# Substitutions in a minibinder against a streptococcal thioredoxin domain-containing protein

The starting design is a 76-residue minibinder that lays two helices and their connecting loop against a thioredoxin domain-containing protein from Streptococcus. All structures and outcomes described here are computed predictions, and none has been measured.

Target sequence: MDFQEAVSGFEEISISTLEQKLNSEDTIIVFFGRSTCPYCRRFAPKLAQVAQEKALQVYFIDTDNLVDFEDIQDFRYQYGIKTVPGLLVGNTESVEVVCDSSLSPTEIATFILGGAEK

Starting sequence: SEEEKEKLKKEVQKLLDELSEKEQKNPVDDRWKTDPTVREYIKARAMLVSAVQKNESPETIRQLKAKLKEIAAKLQ

Folding the sequences together gives this model.
Amino acid sequence: MDFQEAVSGFEEISISTLEQKLNSEDTIIVFFGRSTCPYCRRFAPKLAQVAQEKALQVYFIDTDNLVDFEDIQDFRYQYGIKTVPGLLVGNTESVEVVCDSSLSPTEIATFILGGAEK
Amino acid sequence: SEEEKEKLKKEVQKLLDELSEKEQKNPVDDRWKTDPTVREYIKARAMLVSAVQKNESPETIRQLKAKLKEIAAKLQ
Repeated sequence: MDFQEAVSGFEEISISTLEQKLNSEDTIIVFFGRSTCPYCRRFAPKLAQVAQEKALQVYFIDTDNLVDFEDIQDFRYQYGIKTVPGLLVGNTESVEVVCDSSLSPTEIATFILGGAEK
Repeated sequence: SEEEKEKLKKEVQKLLDELSEKEQKNPVDDRWKTDPTVREYIKARAMLVSAVQKNESPETIRQLKAKLKEIAAKLQ
């Protein structure tokens, strides 16, 4: 599975939409990445596998998106998303971020579910 | 030619891969607001990617590639 196949199952959103979703009680899962980064190309298939197995909705922010470019970088600065791939799980009460392409599918699932509802 | 465009796209991808490896060791994305050279670098990278995706001319892509390499050298 390549990067494009992996992210085709995710919903690409704007930063404005992301901020709206974070202002709700519903927990969201957001992937920050770009196809031009080899670490993102390794991570995205693992995330897609977890999303498919667990029936999770994953949103995607393409960090190479010129339209939203400054908003994406501002958001990443605000939330400490220093590198890509970045994985954010959050809602109005909490936001958890991990930037680690080496996570296994099991570790990804643990992060998502541990951040989703406690 | 199509062969020249394909070769150039491969050269661009090789450069972007090399820069991504350096970025993992010395992250640049968290300095967007505080370092004008980092701001230039991230924009130049995105412009090159956009030019390849939009299938812009080889001359334009080569100019953007050279610009990105120049700015990347400043971050060393």

The binder's first helix runs along the target segment from Arg34 to Arg41. Its loop reaches target Lys82 and Thr83 and sets binder Trp32 against the target helix spanning Phe69 to Tyr77. Its second helix covers target Asp64, Leu66 and Phe69. Each variant is made from, and compared with, the working design, meaning the best design so far.

## E21A/Q53R

Binder Glu21, in the first helix, rests on target Tyr39, while Gln53, in the second, has no stable partner. The variant looks like an improvement in predicted binding and becomes the working design. Ala21 only grazes Tyr39, but Arg53 forms salt bridges with target Asp62 and Asp64. A positive charge beside this acidic pair plausibly helps, although the two substitutions are not separated.

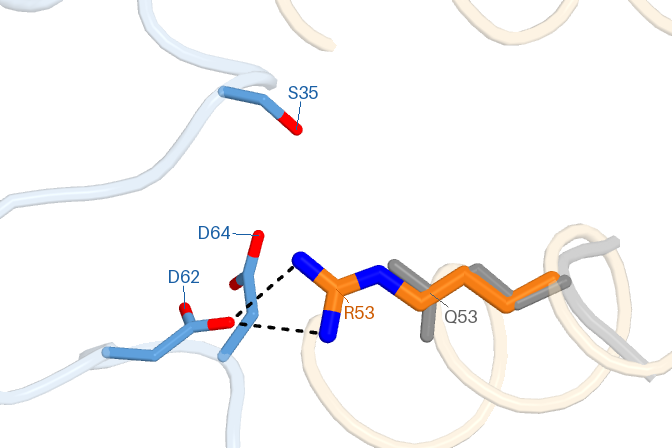
Q53R beside target Ser35, Asp62 and Asp64, with the old side chain gray, the new one orange and target residues blue. In every panel, a dashed line is a polar contact in that particular model; the text follows the consensus of the predictions, so the two can differ.

## D30R/R53G

Binder Asp30, in the loop, pairs with target Lys82, and binder Arg53 with the two target aspartates. The substitutions sharply weaken predicted affinity and are dropped. The variant cannot be placed reliably on the target. Repulsion from Lys82, lost salt bridges and a helix-loosening glycine could each contribute.

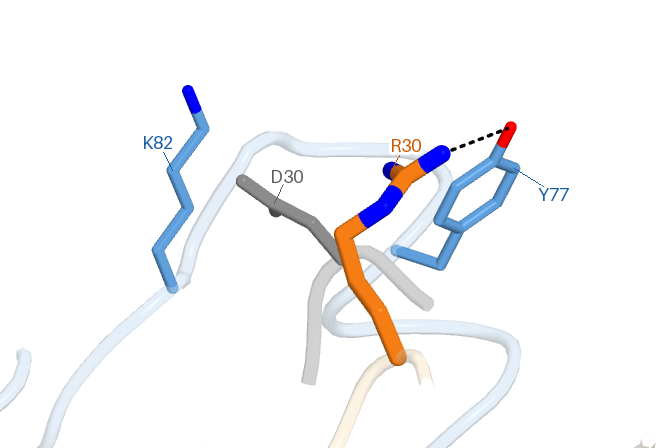
D30R with target Tyr77 and Lys82.

## I42L/R53Q

Ile42, in the binder's second helix, lies against target Phe69 and Gln73, while Arg53 bridges target Asp62 and Asp64. Following I42L/R53Q, the modelled complex shows impaired binding, so the working design stands. Leu42 retains only Phe69, and Gln53 finds no lasting contact. The missing salt bridges are a likely cause, though packing changes too.

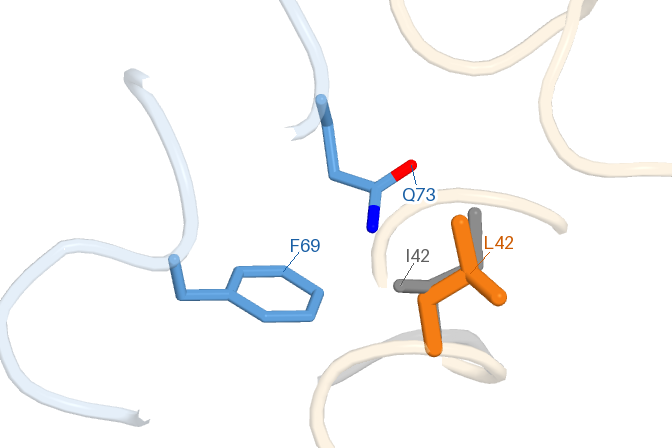
I42L with target Phe69 and Gln73.

## E23I/D29E

Binder Glu23, in the first helix, forms a salt bridge with target Arg34, and loop residue Asp29 forms another with target Arg76. There is reason to expect much weaker binding from this variant, which is set aside. No dependable binding geometry emerges. Isoleucine cannot offset the charge of Arg34, which may matter, but the longer acid at position 29 could share the blame.

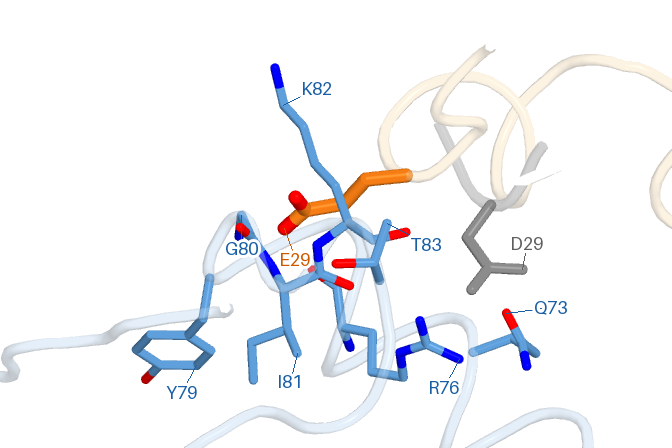
D29E, laid onto the earlier design's pose, near target Gln73, Arg76 and Lys82.

## I42L/M47V

In the binder's second helix, Ile42 contacts target Phe69 and Gln73, and Met47 just brushes target Leu66. The predicted outcome is a gain, and both substitutions are carried forward. Leu42 again contacts Phe69 alone, while Val47 settles against Leu66. A compact nonpolar side chain may suit this hydrophobic patch. The result also points to R53Q as the likelier liability in I42L/R53Q.

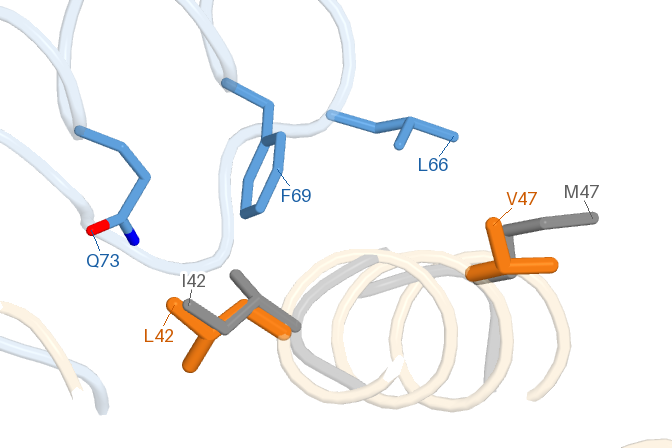
I42L/M47V with target Leu66, Phe69 and Gln73.

## W32Y/V47M

Binder Trp32 lies across target Phe69, Glu70 and Gln73 and hydrogen-bonds to Asp74, while binder Val47 touches target Leu66. With these substitutions, binding is predicted to be compromised, and neither is kept. Tyr32 stays on Phe69 and Gln73 but bonds to Glu70 instead. Met47 still reaches Leu66, although binder Ser50 no longer does. The smaller ring may fill the site less well, but its effect is not isolated.

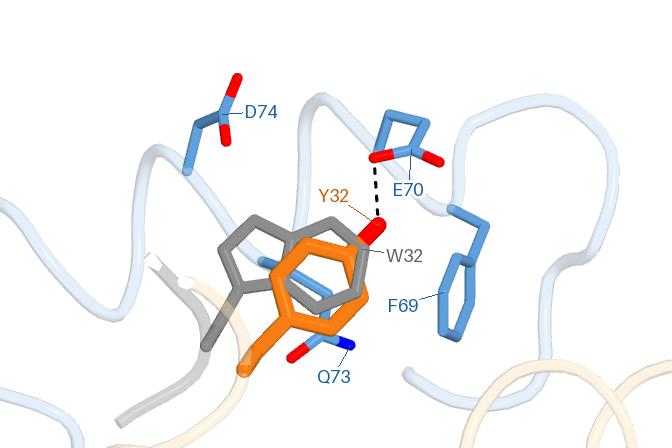
W32Y with target Phe69, Glu70, Gln73 and Asp74.

## W32N/L42H

Binder Trp32 and Leu42 both lean on target Phe69. The variant looks like a large step backward in predicted binding and is discarded. Its placement is too uncertain to assign contacts. Two more polar side chains probably make a poor cover for the phenylalanine ring.

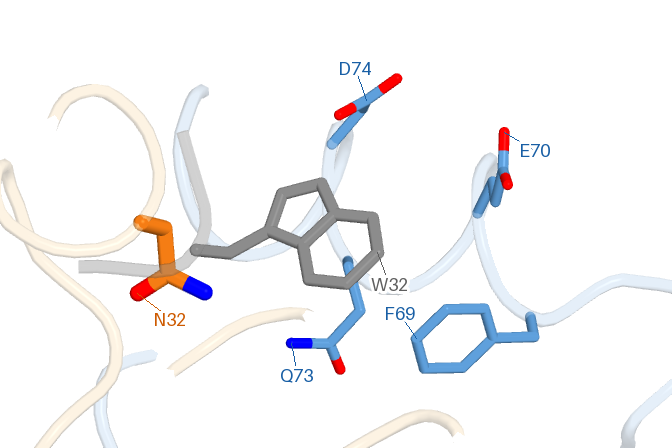
W32N with target Phe69, Glu70, Gln73 and Asp74.

## A46V

Ala46, in the binder's second helix, touches only target Phe69 in the working design. A46V greatly improves predicted affinity and is adopted. Val46 reaches target Asp64 and Leu66 as well as Phe69, suggesting that its two extra methyl groups fill space left open by alanine. The gain belongs to this single substitution, and it comes even though binder Arg53 loses its salt bridge to Asp64.

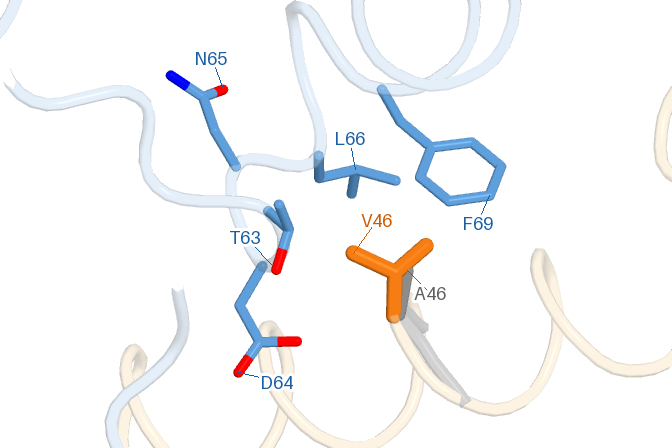
A46V with target Asp64, Leu66 and Phe69.

## P27Y/L42F

Binder Pro27, in the loop, sits on target Thr83, and binder Leu42 on target Phe69. With both replaced, the complex shows poorer computed binding, and the working design is retained. Tyr27 adds contact with target Lys82, and Phe42 keeps Phe69. However, binder Ser20 loses its hydrogen bond to target Arg34, and binder Lys43 leaves Phe69. The bulky rings may shift how the binder sits.

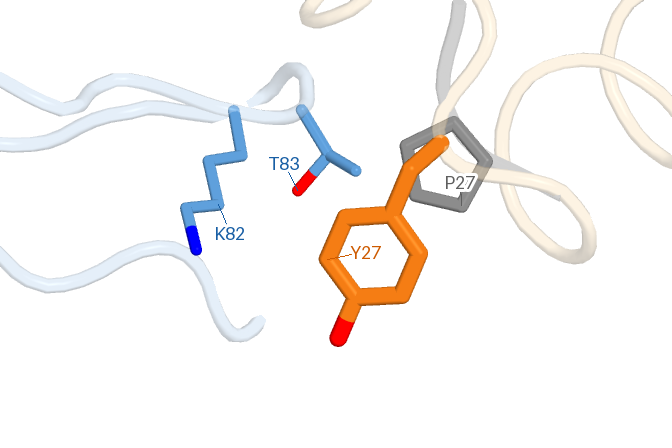
P27Y with target Lys82 and Thr83.

## D29N/L42M

Binder Asp29 pairs with target Arg76 and hydrogen-bonds to Gln73, while binder Leu42 meets target Phe69. Binding is expected to be neither stronger nor weaker, and the pair is not adopted. Asn29 gives up both polar interactions and rests against target Arg76 and Lys82, while Met42 reaches Phe69 and Gln73. Either the salt bridge contributes little or new packing makes up for it.

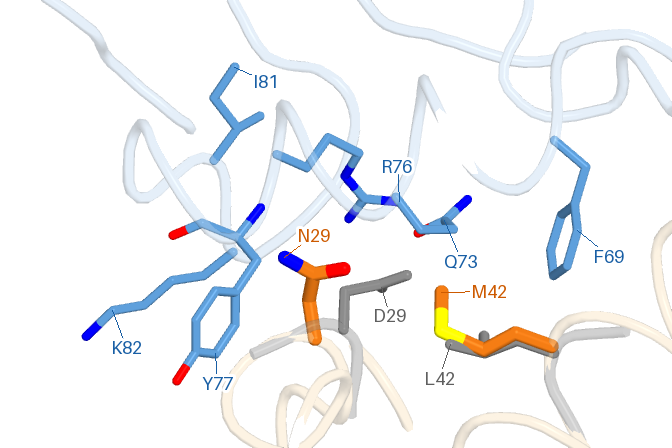
D29N/L42M with target Phe69, Gln73, Arg76 and Lys82.

## Q24I/L42Y

Gln24, in the binder's first helix, lies on target Tyr39 and hydrogen-bonds to the backbone of Val84, while binder Leu42 contacts target Phe69. Against the working design, the predicted outcome is a large loss, and the variant is dropped. Ile24 has no persistent contact, Tyr42 touches target Phe69 and Gln73, and binder Gln13 and Ser20 lose their hydrogen bonds to the target. The first helix appears to lose part of its anchoring.

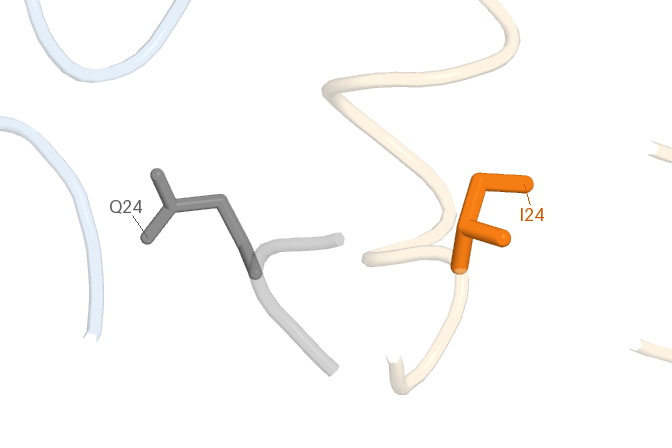
Q24I, with the old binder laid onto the new pose and no target residue close enough to draw.

## Q24I

Here binder Gln24, the partner of target Tyr39 and Val84, is replaced alone. Modelled binding suffers, so glutamine stays. Ile24 lies against target Tyr39 and Thr83, but this packing apparently cannot replace the hydrogen bond to the Val84 backbone. The loss is smaller than with Q24I/L42Y, implying that Tyr42 adds to the damage there.

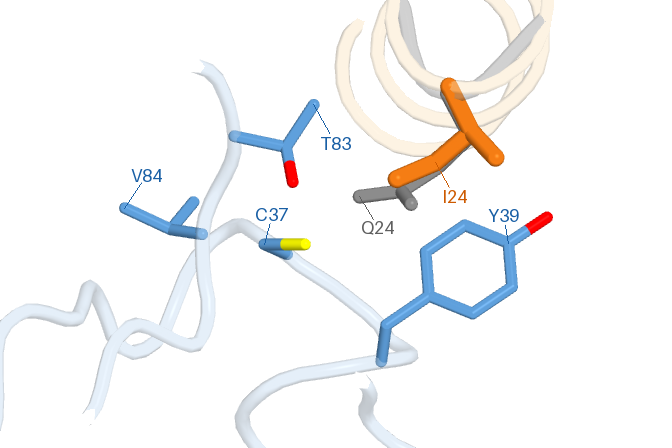
Q24I with target Cys37, Tyr39, Thr83 and Val84.

## S20I/L42S

Ser20, in the binder's first helix, hydrogen-bonds to target Arg34 and touches Cys37, while binder Leu42 covers target Phe69. In the prediction this variant is a major setback, and it is not kept. Ile20 spreads over target Cys37, Pro38 and Tyr39 but cannot bond to Arg34, and binder Gln24 loses its bond to target Val84. Ser42 still touches Phe69. Crowding at position 20 and reduced nonpolar surface at 42 are both plausible causes.

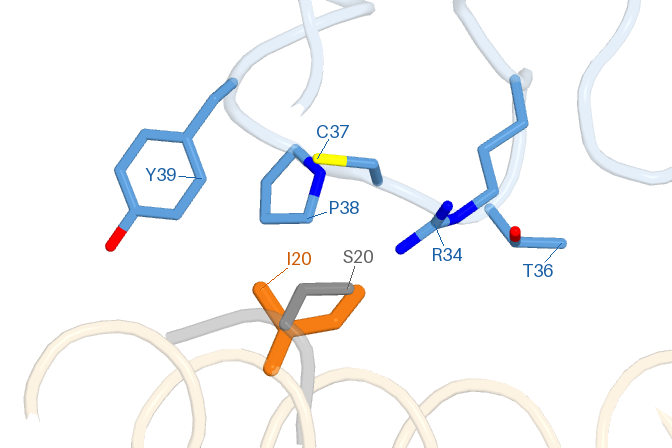
S20I with target Arg34, Cys37, Pro38 and Tyr39.

## A21E/R53Q

These substitutions restore two starting residues. Binder Ala21 scarcely reaches target Tyr39, and binder Arg53 now pairs with target Asp62 only. The reversal leaves predicted affinity about as it is, and the working design is unchanged. Glu21 regains Tyr39, while Gln53 has no regular partner. Arg53 may matter less now that Val46 is present and one of its salt bridges is gone.

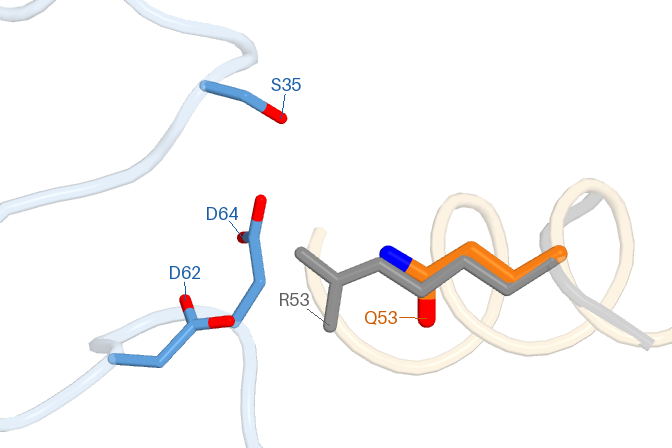
R53Q with target Ser35, Asp62 and Asp64.

## L16K/D29N

Leu16, in the binder's first helix, rests on target Thr36, and binder Asp29 engages target Gln73 and Arg76. Following L16K/D29N, modelled binding is severely impaired, and the variant is rejected. No reliable complex is obtained. Because D29N is tolerated alongside L42M, suspicion falls on Lys16, which puts a charge where a nonpolar side chain had packed.

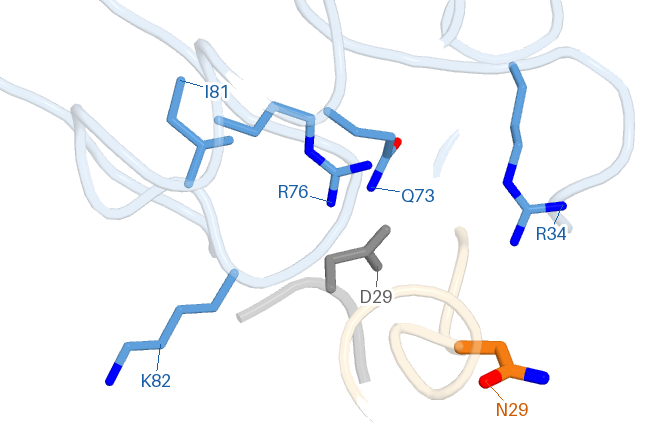
D29N, laid onto the earlier design's pose, near target Arg34, Gln73, Arg76 and Lys82.

## S20D/D29A

Binder Ser20 hydrogen-bonds to target Arg34, and binder Asp29 holds target Gln73 and Arg76. The prediction gives reason to expect stronger binding, and this variant becomes the working design. Asp20 forms a salt bridge with Arg34 and stays against target Cys37, while Ala29 trades the old contacts for packing on target Lys82. Binder Trp32 gains target Tyr77, and binder Arg45 bonds to target Thr36. An acid may suit position 20 because Arg34 lies near the like-charged Arg45, though neither substitution is tested alone.

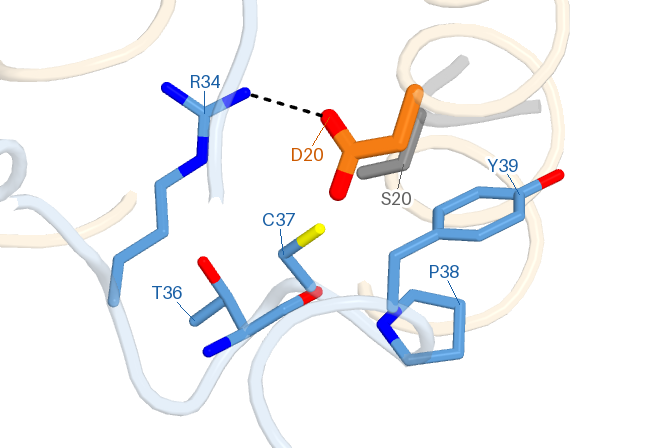
S20D with target Arg34, Thr36 and Cys37.

## A29D/K33H

In the binder's loop, Ala29 touches target Lys82, and Lys33 pairs with target Asp74 while lying on Tyr77. The computed outcome is a heavy loss, and neither substitution is retained. Asp29 recovers target Gln73 and Arg76. His33 keeps Tyr77 but offers Asp74 only a hydrogen bond, and binder Trp32 loses Tyr77. A mostly neutral histidine is probably a poor partner for Asp74, although restoring Asp29 may also carry a cost.

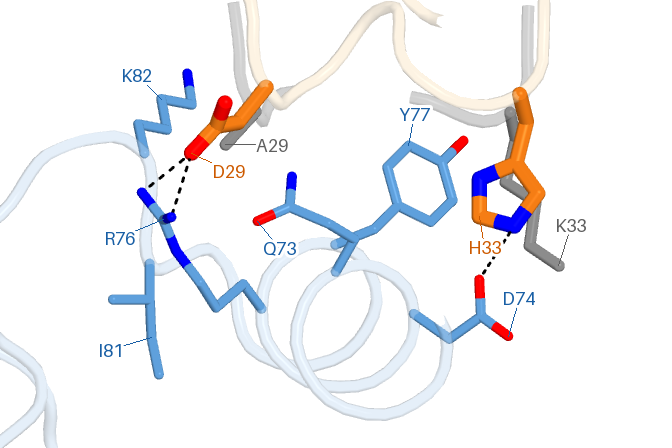
A29D/K33H with target Gln73, Asp74, Arg76, Tyr77 and Lys82.

## The final design: S20D/E21A/D29A/I42L/A46V/M47V/Q53R

The best design overall is the one reached with S20D/D29A. It is predicted to bind far better than the starting design, and its interface is modelled with confidence.

Final sequence: SEEEKEKLKKEVQKLLDELDAKEQKNPVADRWKTDPTVREYLKARVVLVSAVRKNESPETIRQLKAKLKEIAAKLQ

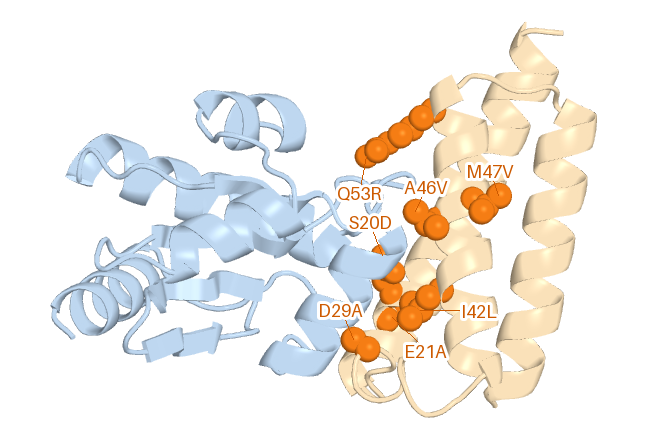
The final complex, with the target pale blue, the binder pale orange and side chains that differ from the start as orange spheres.

## What the target wants from a binder

The predictions favor compact aliphatic side chains over target Leu66 and Phe69. Valine at binder position 46 has the clearest support, with Leu42 and Val47 favored as a pair. Beside them, the preferred designs keep the broad ring of binder Trp32 on the target helix, and on the first helix they keep a nonpolar Leu16 against target Thr36.

Around this packing, the predictions favor matched polar partners: acids at binder positions 20 and 23 for target Arg34, glutamine at 24 for the backbone of target Val84, and lysine at 33 for target Asp74. Not every salt bridge counts equally. The one from binder position 29 to target Arg76 is dispensable, and binder Arg53 seems less important once Val46 is present.

The predictions argue against replacing binder Gln24 with isoleucine. On the weaker evidence of paired substitutions, they also disfavor isoleucine at 20 or 23, positive charge at 16 or 30, tyrosine at 27, smaller residues at 32, histidine at 33, and aromatic or polar residues at 42.